Side-chain changes in an antibody Fv designed against a bacterial DUF5615 protein

The target is a bacterial DUF5615 domain-containing protein: MKFLLDANVRHSVGTFLESEGYDVRFLAGTAEHGLSDSDALALATRESRILITNDKDFGQLIFRQKLPHKGVILFRLSEESRASYLGRLKSIVEMYNDRLVDHFVVVTDEHVRFR

The starting Fv, with VH and VL each numbered sequentially, is: VH: QVQLQESGPGLVKPSETLSLTCTVSGGSISNEFQSWGWIRQPPGKGLEWIGSIFYNGSTNYNPSLKSRVTISVDTSKNQFSLKMNSMTAADTAVYYCARATLSVPDSSSEDASFPPDYWGQGTLVTVSS VL: QSALTQPPSVSGAPGQRVAISCTGSSADIEGDLFAHWYQQLPRTAPKLLIYGNSQRPSGVPDRFSGSQSGTSASLVITGLQPEDEADYFCQSLDIDQNAKVFGTGTKVTVL

In silico complex, binder last:
């Protein structure tokens, strides 16, 4: 699996995925840092990457505007701590694996929604 | 076979702190697919989720209780605990500890969550002067 | 506070079918309700009966079934037996509050 990390996502999410052997592209600190949500989604789709984000507005792009995607993981955790993000990320990648591809996945502390 | 047992005082004075411990046997508390939680039930009433703790130490609390609740884990004793400050008569309840296991959906589009799948026997805590 | 509404009680004779509804009351409940169900026998802890709307844990008889439509979920007991006399609770999630929420509970009486 390949991933694209939205600029608002904690960097350690991406470095964890790299440590597991995945190809990760980071938007933060690059020329693409200022991309609109639709442009970030298009970039992830063009490169066959699962987009990881904290921005729920991607739901509008996918379900109302019908924009194509290769997967989105939306984090909505109660605490934006390193421990919360990494613990949940580890669990869902190990449990669901390639089920994450081509799905809009909403991750909260108590729930994982696949759309 | 996983078993959970609550322990702690059955009587707490108003304004004091409740401290409960859940001892887990027949399985490790350190499992990445599980969470551990506290749920209470006032006598003759329904169930109220208090909070959850995950294997990595992260916590999630009922927003109505968050200001006075702390859940912690002691992996060396295979235990987790509840502290609840500023107890009142409204906090009189049976307190349950529970395990929840991350579910595997039937289909790729089904939701998953942490349903409490194993519960302790419960312990009655009375708040009285 | 989000709440899940259940009828206070239902009753049936042995062998009959009973159904228990669970309805979301929060304006912020999005999409389909996602529910788990628990059976609580007198003076005992709750037991997980149905999870993920319709999935049965090992050891739960197939006369217990769950379903969901919109903002409502249903637990159905067919072939009602005397040992089914208990309280039944649904449980769902408040996504905005990131919280587990239990229903008001339903007492099943076997006549």
């Amino acid at each position: 699996m390949k991933f694209l990390l939205d600029a608002n996502v904690r960097h350690s999410v991406g470095t964890f995925l790299e440590s597991e052997g995945y190809d990760v592209r980071f938007l933060a600190g690059t020329a693409e840092h200022g991309l609109s949500d639709s442009d970030a989604l298009a970039l992830a789709t063009r490169e066959s990457r699962i987009l990881i984000t904290n921005d729920k507005d991607f739901g509008q792009l996918i379900f109302r505007q019908k924009l194509p995607h290769k997967g989105v993981i939306l984090f909505r955790l109660s605490e934006e701590s390193r421990a919360s993000y990494l613990g949940r990320l580890k669990s869902i990648v190990e449990m669901y694996n390639d089920r994450l591809v081509d799905h809009f996945v909403v991750v909260t502390d108590e729930h994982v929604r696949f759309r | 076979q996983v078993q959970l047992q609550e322990s702690g005082p059955g009587l707490v004075k108003p304004s004091e702190t409740l401290s409960l411990t859940c001892t887990v046997s027949g399985g490790s508390i350190s499992n990445e697919f599980q969470s551990w939680g506290w749920i209470r039930q006032p006598p003759g009433k329904g169930l109220e989720w208090i909070g959850s703790i995950f294997y990595n130490g992260s916590t999630n609390y009922n927003p109505s209780l968050k200001s006075r609740v702390t859940i912690s884990v002691d992996t060396s004793k295979n235990q987790f605990s509840l502290k609840m400050n500023s107890m009142t008569a409204a906090d009189t309840a049976v307190y349950y500890c529970a395990r929840a296991t991350l579910s595997v959906p039937d289909s790729s589009s089904e939701d998953a969550s942490f349903p409490p799948d194993y519960w302790g026997q419960g312990t009655l805590v009375t708040v009285s002067s | 506070q989000s709440a899940l509404t259940q009828p206070p009680s239902v009753s049936g004779a042995p062998g009959q079918r009973v159904a228990i509804s669970c309805t979301g009351s929060s304006a912020d409940i999005e999409g389909d309700l996602f529910a788990h169900w628990y059976q609580q026998l007198p003076r005992t802890a709750p037991k997980l009966l149905i999870y993920g709307n319709s999935q049965r844990p090992s050891g739960v008889p197939d006369r217990f079934s769950g379903s969901q439509s919109g903002t409502s979920a249903s637990l159905v007991i067919t072939g009602l037996q005397p040992e089914d006399e208990a309280d039944y609770f649904c449980q769902s999630l408040d996504i905005d509050q990131n919280a587990k929420v239990f229903g008001t509970g339903t007492k099943v009486t076997v006549l």

No experiment stands behind the structures or affinities described here; all are computed predictions.

The first mutant, VH L102D, has lower predicted affinity than the starting design. The leucine, in CDR-H3, rests against target M95 and Y96, whereas aspartate leaves them for a salt bridge with target R88. In CDR-H1, VH E32 and F33 also lose contacts with target S91 and E94. The new ion pair probably fails to repay the lost nonpolar contact and the cost of drawing a carboxylate out of water. The starting sequence remains the working design.

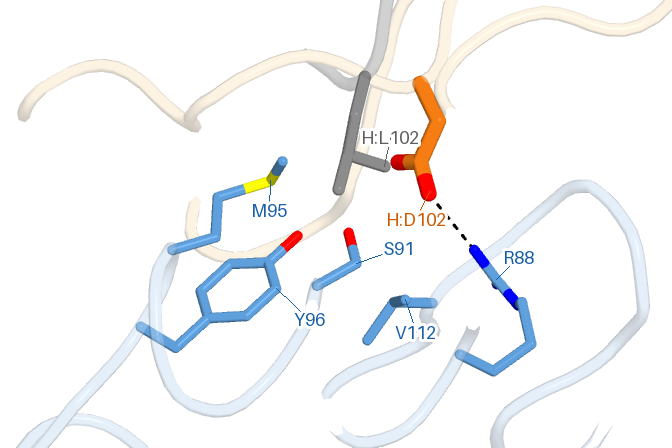
VH L102D with target R88, M95 and Y96, showing the old side chain in gray, the new one in orange and target residues in blue. Each close-up shows one of several predicted models, with close polar atoms joined by dashes; only those that persist from model to model count as bonds in the text.

VH S109K, farther along CDR-H3, leaves predicted affinity about the same. Serine and lysine both only graze target F114, so the added length and charge find no partner. Serine stays.

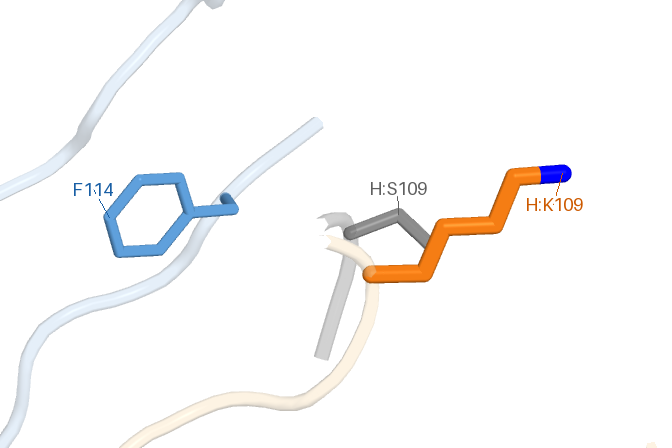
VH S109K beside target F114.

The calculation strongly disfavors VH S58K. The small CDR-H2 serine sits against target S84, but with lysine the complex cannot be modelled reliably. A long, charged side chain may not fit here, although there are no dependable new contacts to confirm this. The change is dropped.

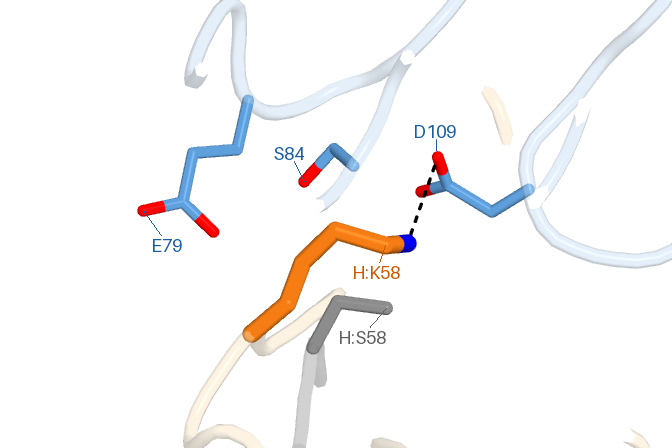
VH S58K with target E79, S84 and D109.

With VH E110N, predicted affinity is higher. The CDR-H3 glutamate hardly reaches target F114, while asparagine lies against it and forms a backbone-to-backbone hydrogen bond with it. This extends the pairing that VH A112 already makes with V112 on the same target strand. Glutamate has the same backbone groups, so the shorter, neutral side chain presumably helps by letting the loop settle against the strand. VH E110N enters the working design.

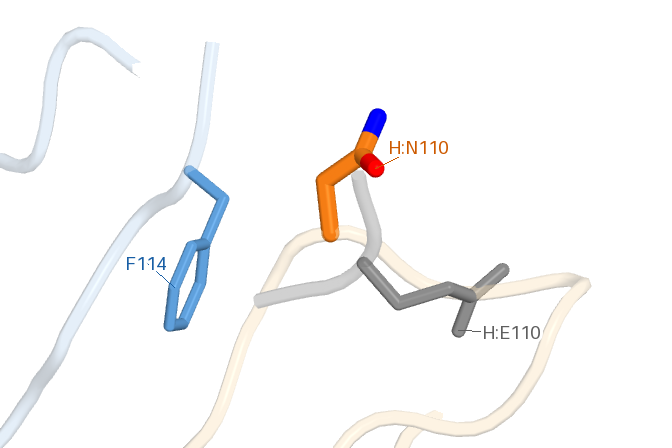
VH E110N beside target F114.

VH V104E makes little difference to the predicted affinity of this new working design. The CDR-H3 valine contacts target M95, whereas glutamate only brushes target M95 and Y96. The valine contact appears to be worth little, and the change is not kept.

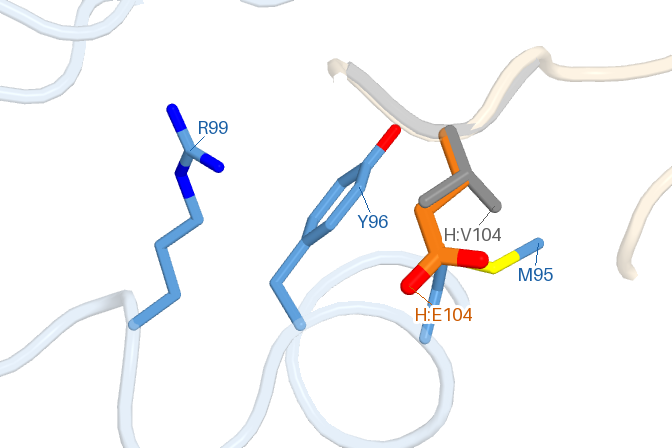
VH V104E with target M95, Y96 and R99.

The calculation is indifferent to VH A112V, also in CDR-H3. Valine preserves the backbone hydrogen bond to target V112 and adds contact with target Y96. Elsewhere, contacts grow around target E110 and S78 while CDR-H1 loses some at target S91 and E94. These gains and losses may cancel, and alanine is retained.

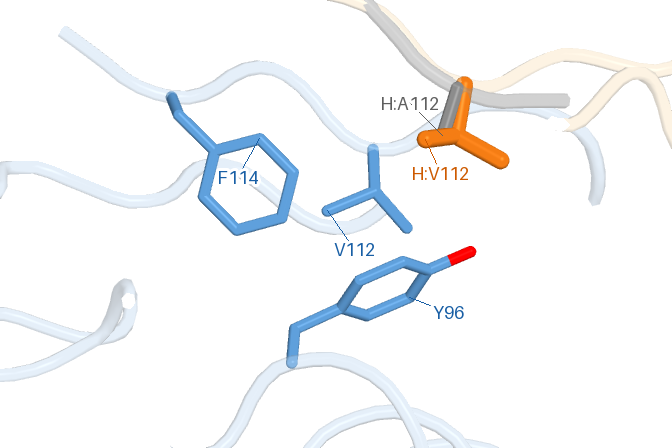
VH A112V with target Y96, V112 and F114.

Predicted affinity is much lower for VL K100H. The CDR-L3 lysine forms a salt bridge with target E110. Histidine still touches that glutamate and hydrogen-bonds to it, but it is shorter and mostly uncharged at neutral pH, and the salt bridge disappears. VH F54, N56 and S58 also lose contacts with target R88, A83 and S84, respectively. The charge pair seems to help seat the whole Fv in a way that a hydrogen bond cannot, and lysine stays.

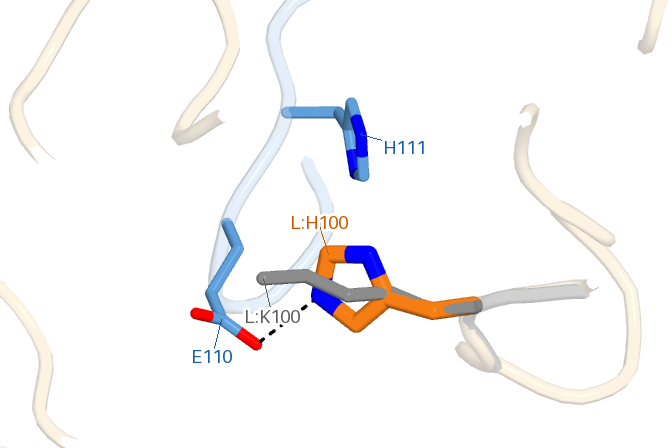
VL K100H with target E110 and H111, the old binder superimposed on the new pose.

VH D111E is neither favored nor disfavored by the calculation. Either acid at this CDR-H3 position hydrogen-bonds to target H111 and forms a salt bridge with target R113. The site evidently tolerates an extra methylene when the carboxylate is preserved. The working design keeps aspartate.

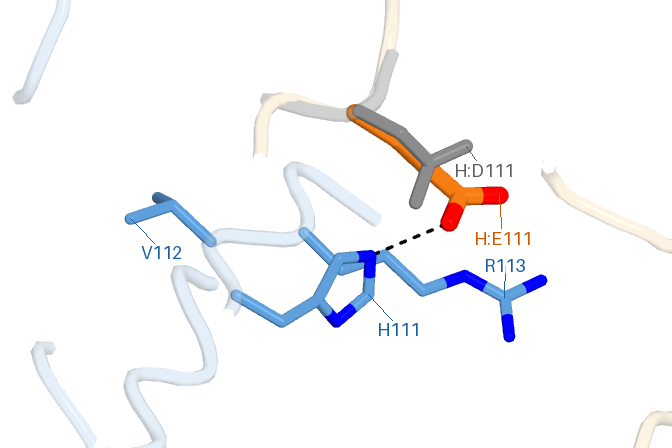
VH D111E with target H111, V112 and R113.

In CDR-H2, VH Y55R leaves predicted affinity essentially unchanged. Tyrosine lies over target G87, while arginine finds no lasting contact. A ring can cover the flat patch that glycine leaves on a helix, but here that contact seems dispensable. The change is set aside.

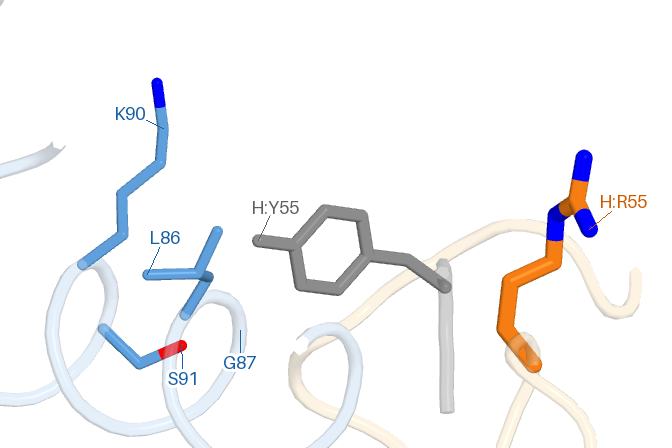
VH Y55R with target L86, G87, K90 and S91.

The mutant VL D32Y is about level with the working design in predicted affinity. The CDR-L1 aspartate has a backbone-mediated hydrogen bond with target R113, and tyrosine both hydrogen-bonds to that arginine and lies against it. The aspartate makes no salt bridge, which may explain why its charge can be removed without cost. Tyrosine is not adopted.

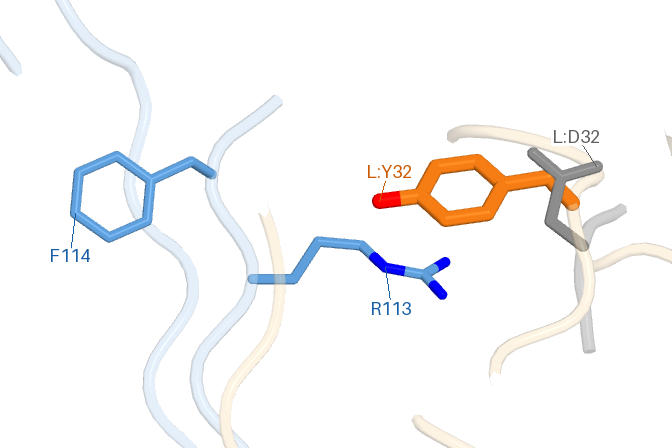
VL D32Y with target R113 and F114.

VL D96E has no appreciable effect on predicted affinity. In this comparison the CDR-L3 aspartate is only marginally in contact with target R76, and the longer glutamate engages it no better. Aspartate remains.

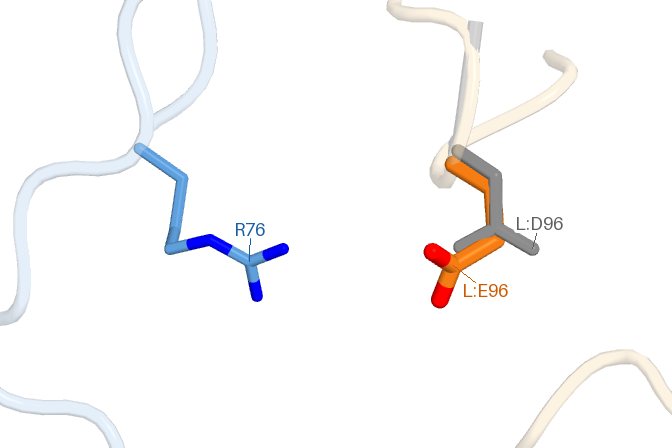
VL D96E beside target R76.

Predicted affinity holds steady with VH S103N. Both residues make a backbone hydrogen bond between CDR-H3 and target Y96, and the larger amide adds no contact of its own. The working design is unchanged.

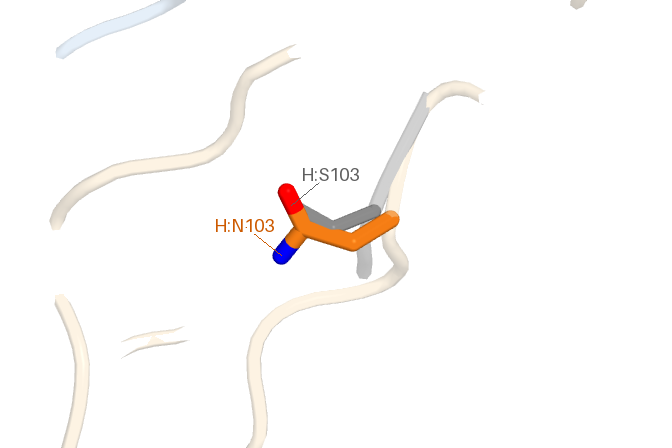
VH S103N, with no target residue close enough to be drawn.

VL L93F is favored by the calculation. The CDR-L3 leucine touches only target H111, whereas phenylalanine spans target T108, E110 and H111. Around it, VH S35 and F54 gain contacts with target E110 and VL I95 reaches target R113, although some contacts are lost, including the hydrogen bond from VH N60 to target E110. The broad ring probably fills the space beside this target loop more completely. VL L93F joins VH E110N in the working design.

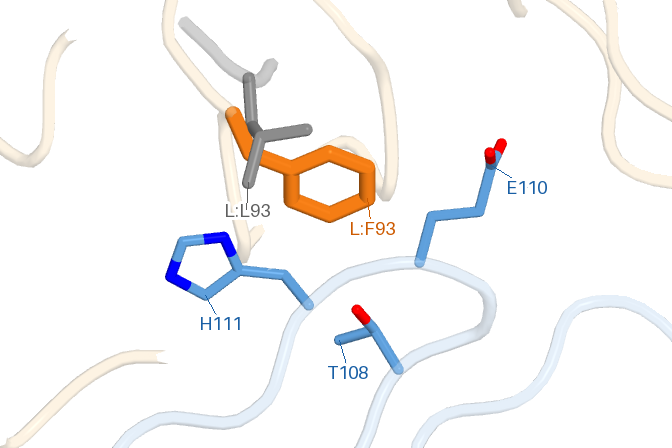
VL L93F with target T108, E110 and H111.

On this new background, VH V104E again gives about the same predicted affinity. The valine contact with target M95 goes, and glutamate has no stable partner, while neighboring VH P105 regains contact with target Y96. Agreement across two backgrounds suggests that this side chain contributes little. Valine stays.

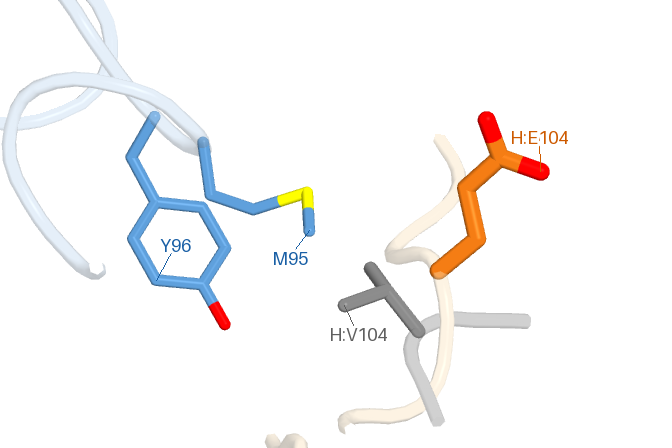
VH V104E with target M95 and Y96.

Higher predicted affinity follows from VH F33N in CDR-H1. Phenylalanine lies against target S91, E94 and M95 in the starting design, but in the working design it only skims S91 and E94. Asparagine hydrogen-bonds to target S91, and VH F114 gains contact with target R88. A small amide plausibly suits this polar stretch of helix better than a loosely held ring. The change is carried forward.

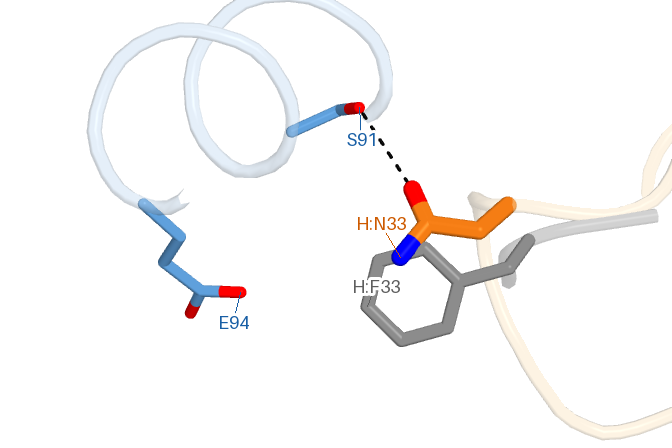
VH F33N with target S91 and E94.

VH S109G is neutral in the calculation. Serine now has a backbone hydrogen bond with target R99, which glycine loses, while neighboring VH N110 and D111 pick up contacts that may compensate. The bond from VH N33 to target S91 also disappears, a caution against crediting that bond alone for the preceding gain. Serine is retained.

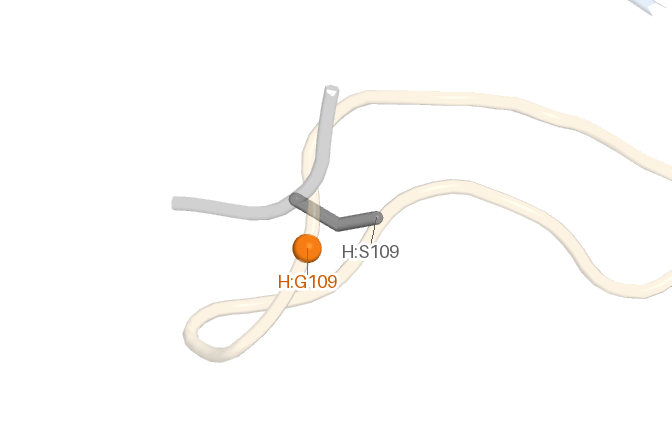
VH S109G, with no target residue near enough to be shown.

Applied to the current working design, VH D111E leaves predicted affinity about where it was. Glutamate shifts its close packing from target H111 to R113 but keeps the hydrogen bond to the former and the salt bridge to the latter. The two acids again look interchangeable, and aspartate stays.

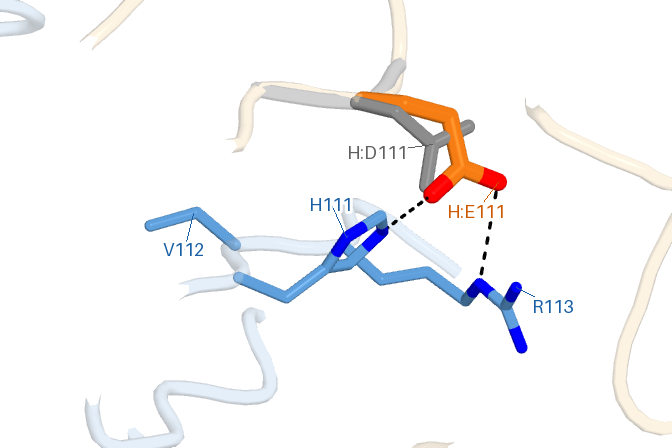
VH D111E alongside target H111, V112 and R113.

The best design combines VH E110N, VL L93F and VH F33N. Its interface is modelled with confidence, and its predicted affinity is much higher than that of the starting design. Its sequence is: VH: QVQLQESGPGLVKPSETLSLTCTVSGGSISNENQSWGWIRQPPGKGLEWIGSIFYNGSTNYNPSLKSRVTISVDTSKNQFSLKMNSMTAADTAVYYCARATLSVPDSSSNDASFPPDYWGQGTLVTVSS VL: QSALTQPPSVSGAPGQRVAISCTGSSADIEGDLFAHWYQQLPRTAPKLLIYGNSQRPSGVPDRFSGSQSGTSASLVITGLQPEDEADYFCQSFDIDQNAKVFGTGTKVTVL

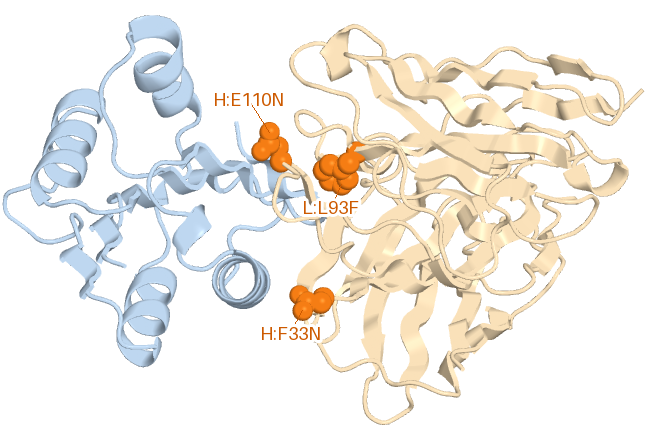
The whole final complex, with the target in pale blue, the Fv in pale orange and the side chains changed by VH F33N, VH E110N and VL L93F as orange spheres.

The predictions favor a binder built around the target loop and strand from T108 to F114. Target E110 is best met by a positive charge, supplied by VL K100, with an aromatic ring at VL 93 covering target T108, E110 and H111. VH S35, S52, F54 and F114 complete this site in the model, although no mutant tests them. Along the strand, the calculation prefers neutral asparagine to glutamate at VH 110, where backbone pairing adds to that of VH 112. Alanine or valine serves at VH 112, and either acid at VH 111 pairs with target R113. Facing target S91, a small polar amide at VH 33 is favored over phenylalanine.

The changes to avoid, according to the predictions, are histidine for the lysine at VL 100, lysine for the small serine at VH 58, and aspartate for the nonpolar leucine at VH 102 beside target M95. VH 55, 103, 104 and 109 and VL 32 and 96 accept the replacements tried, but none of these raises predicted affinity.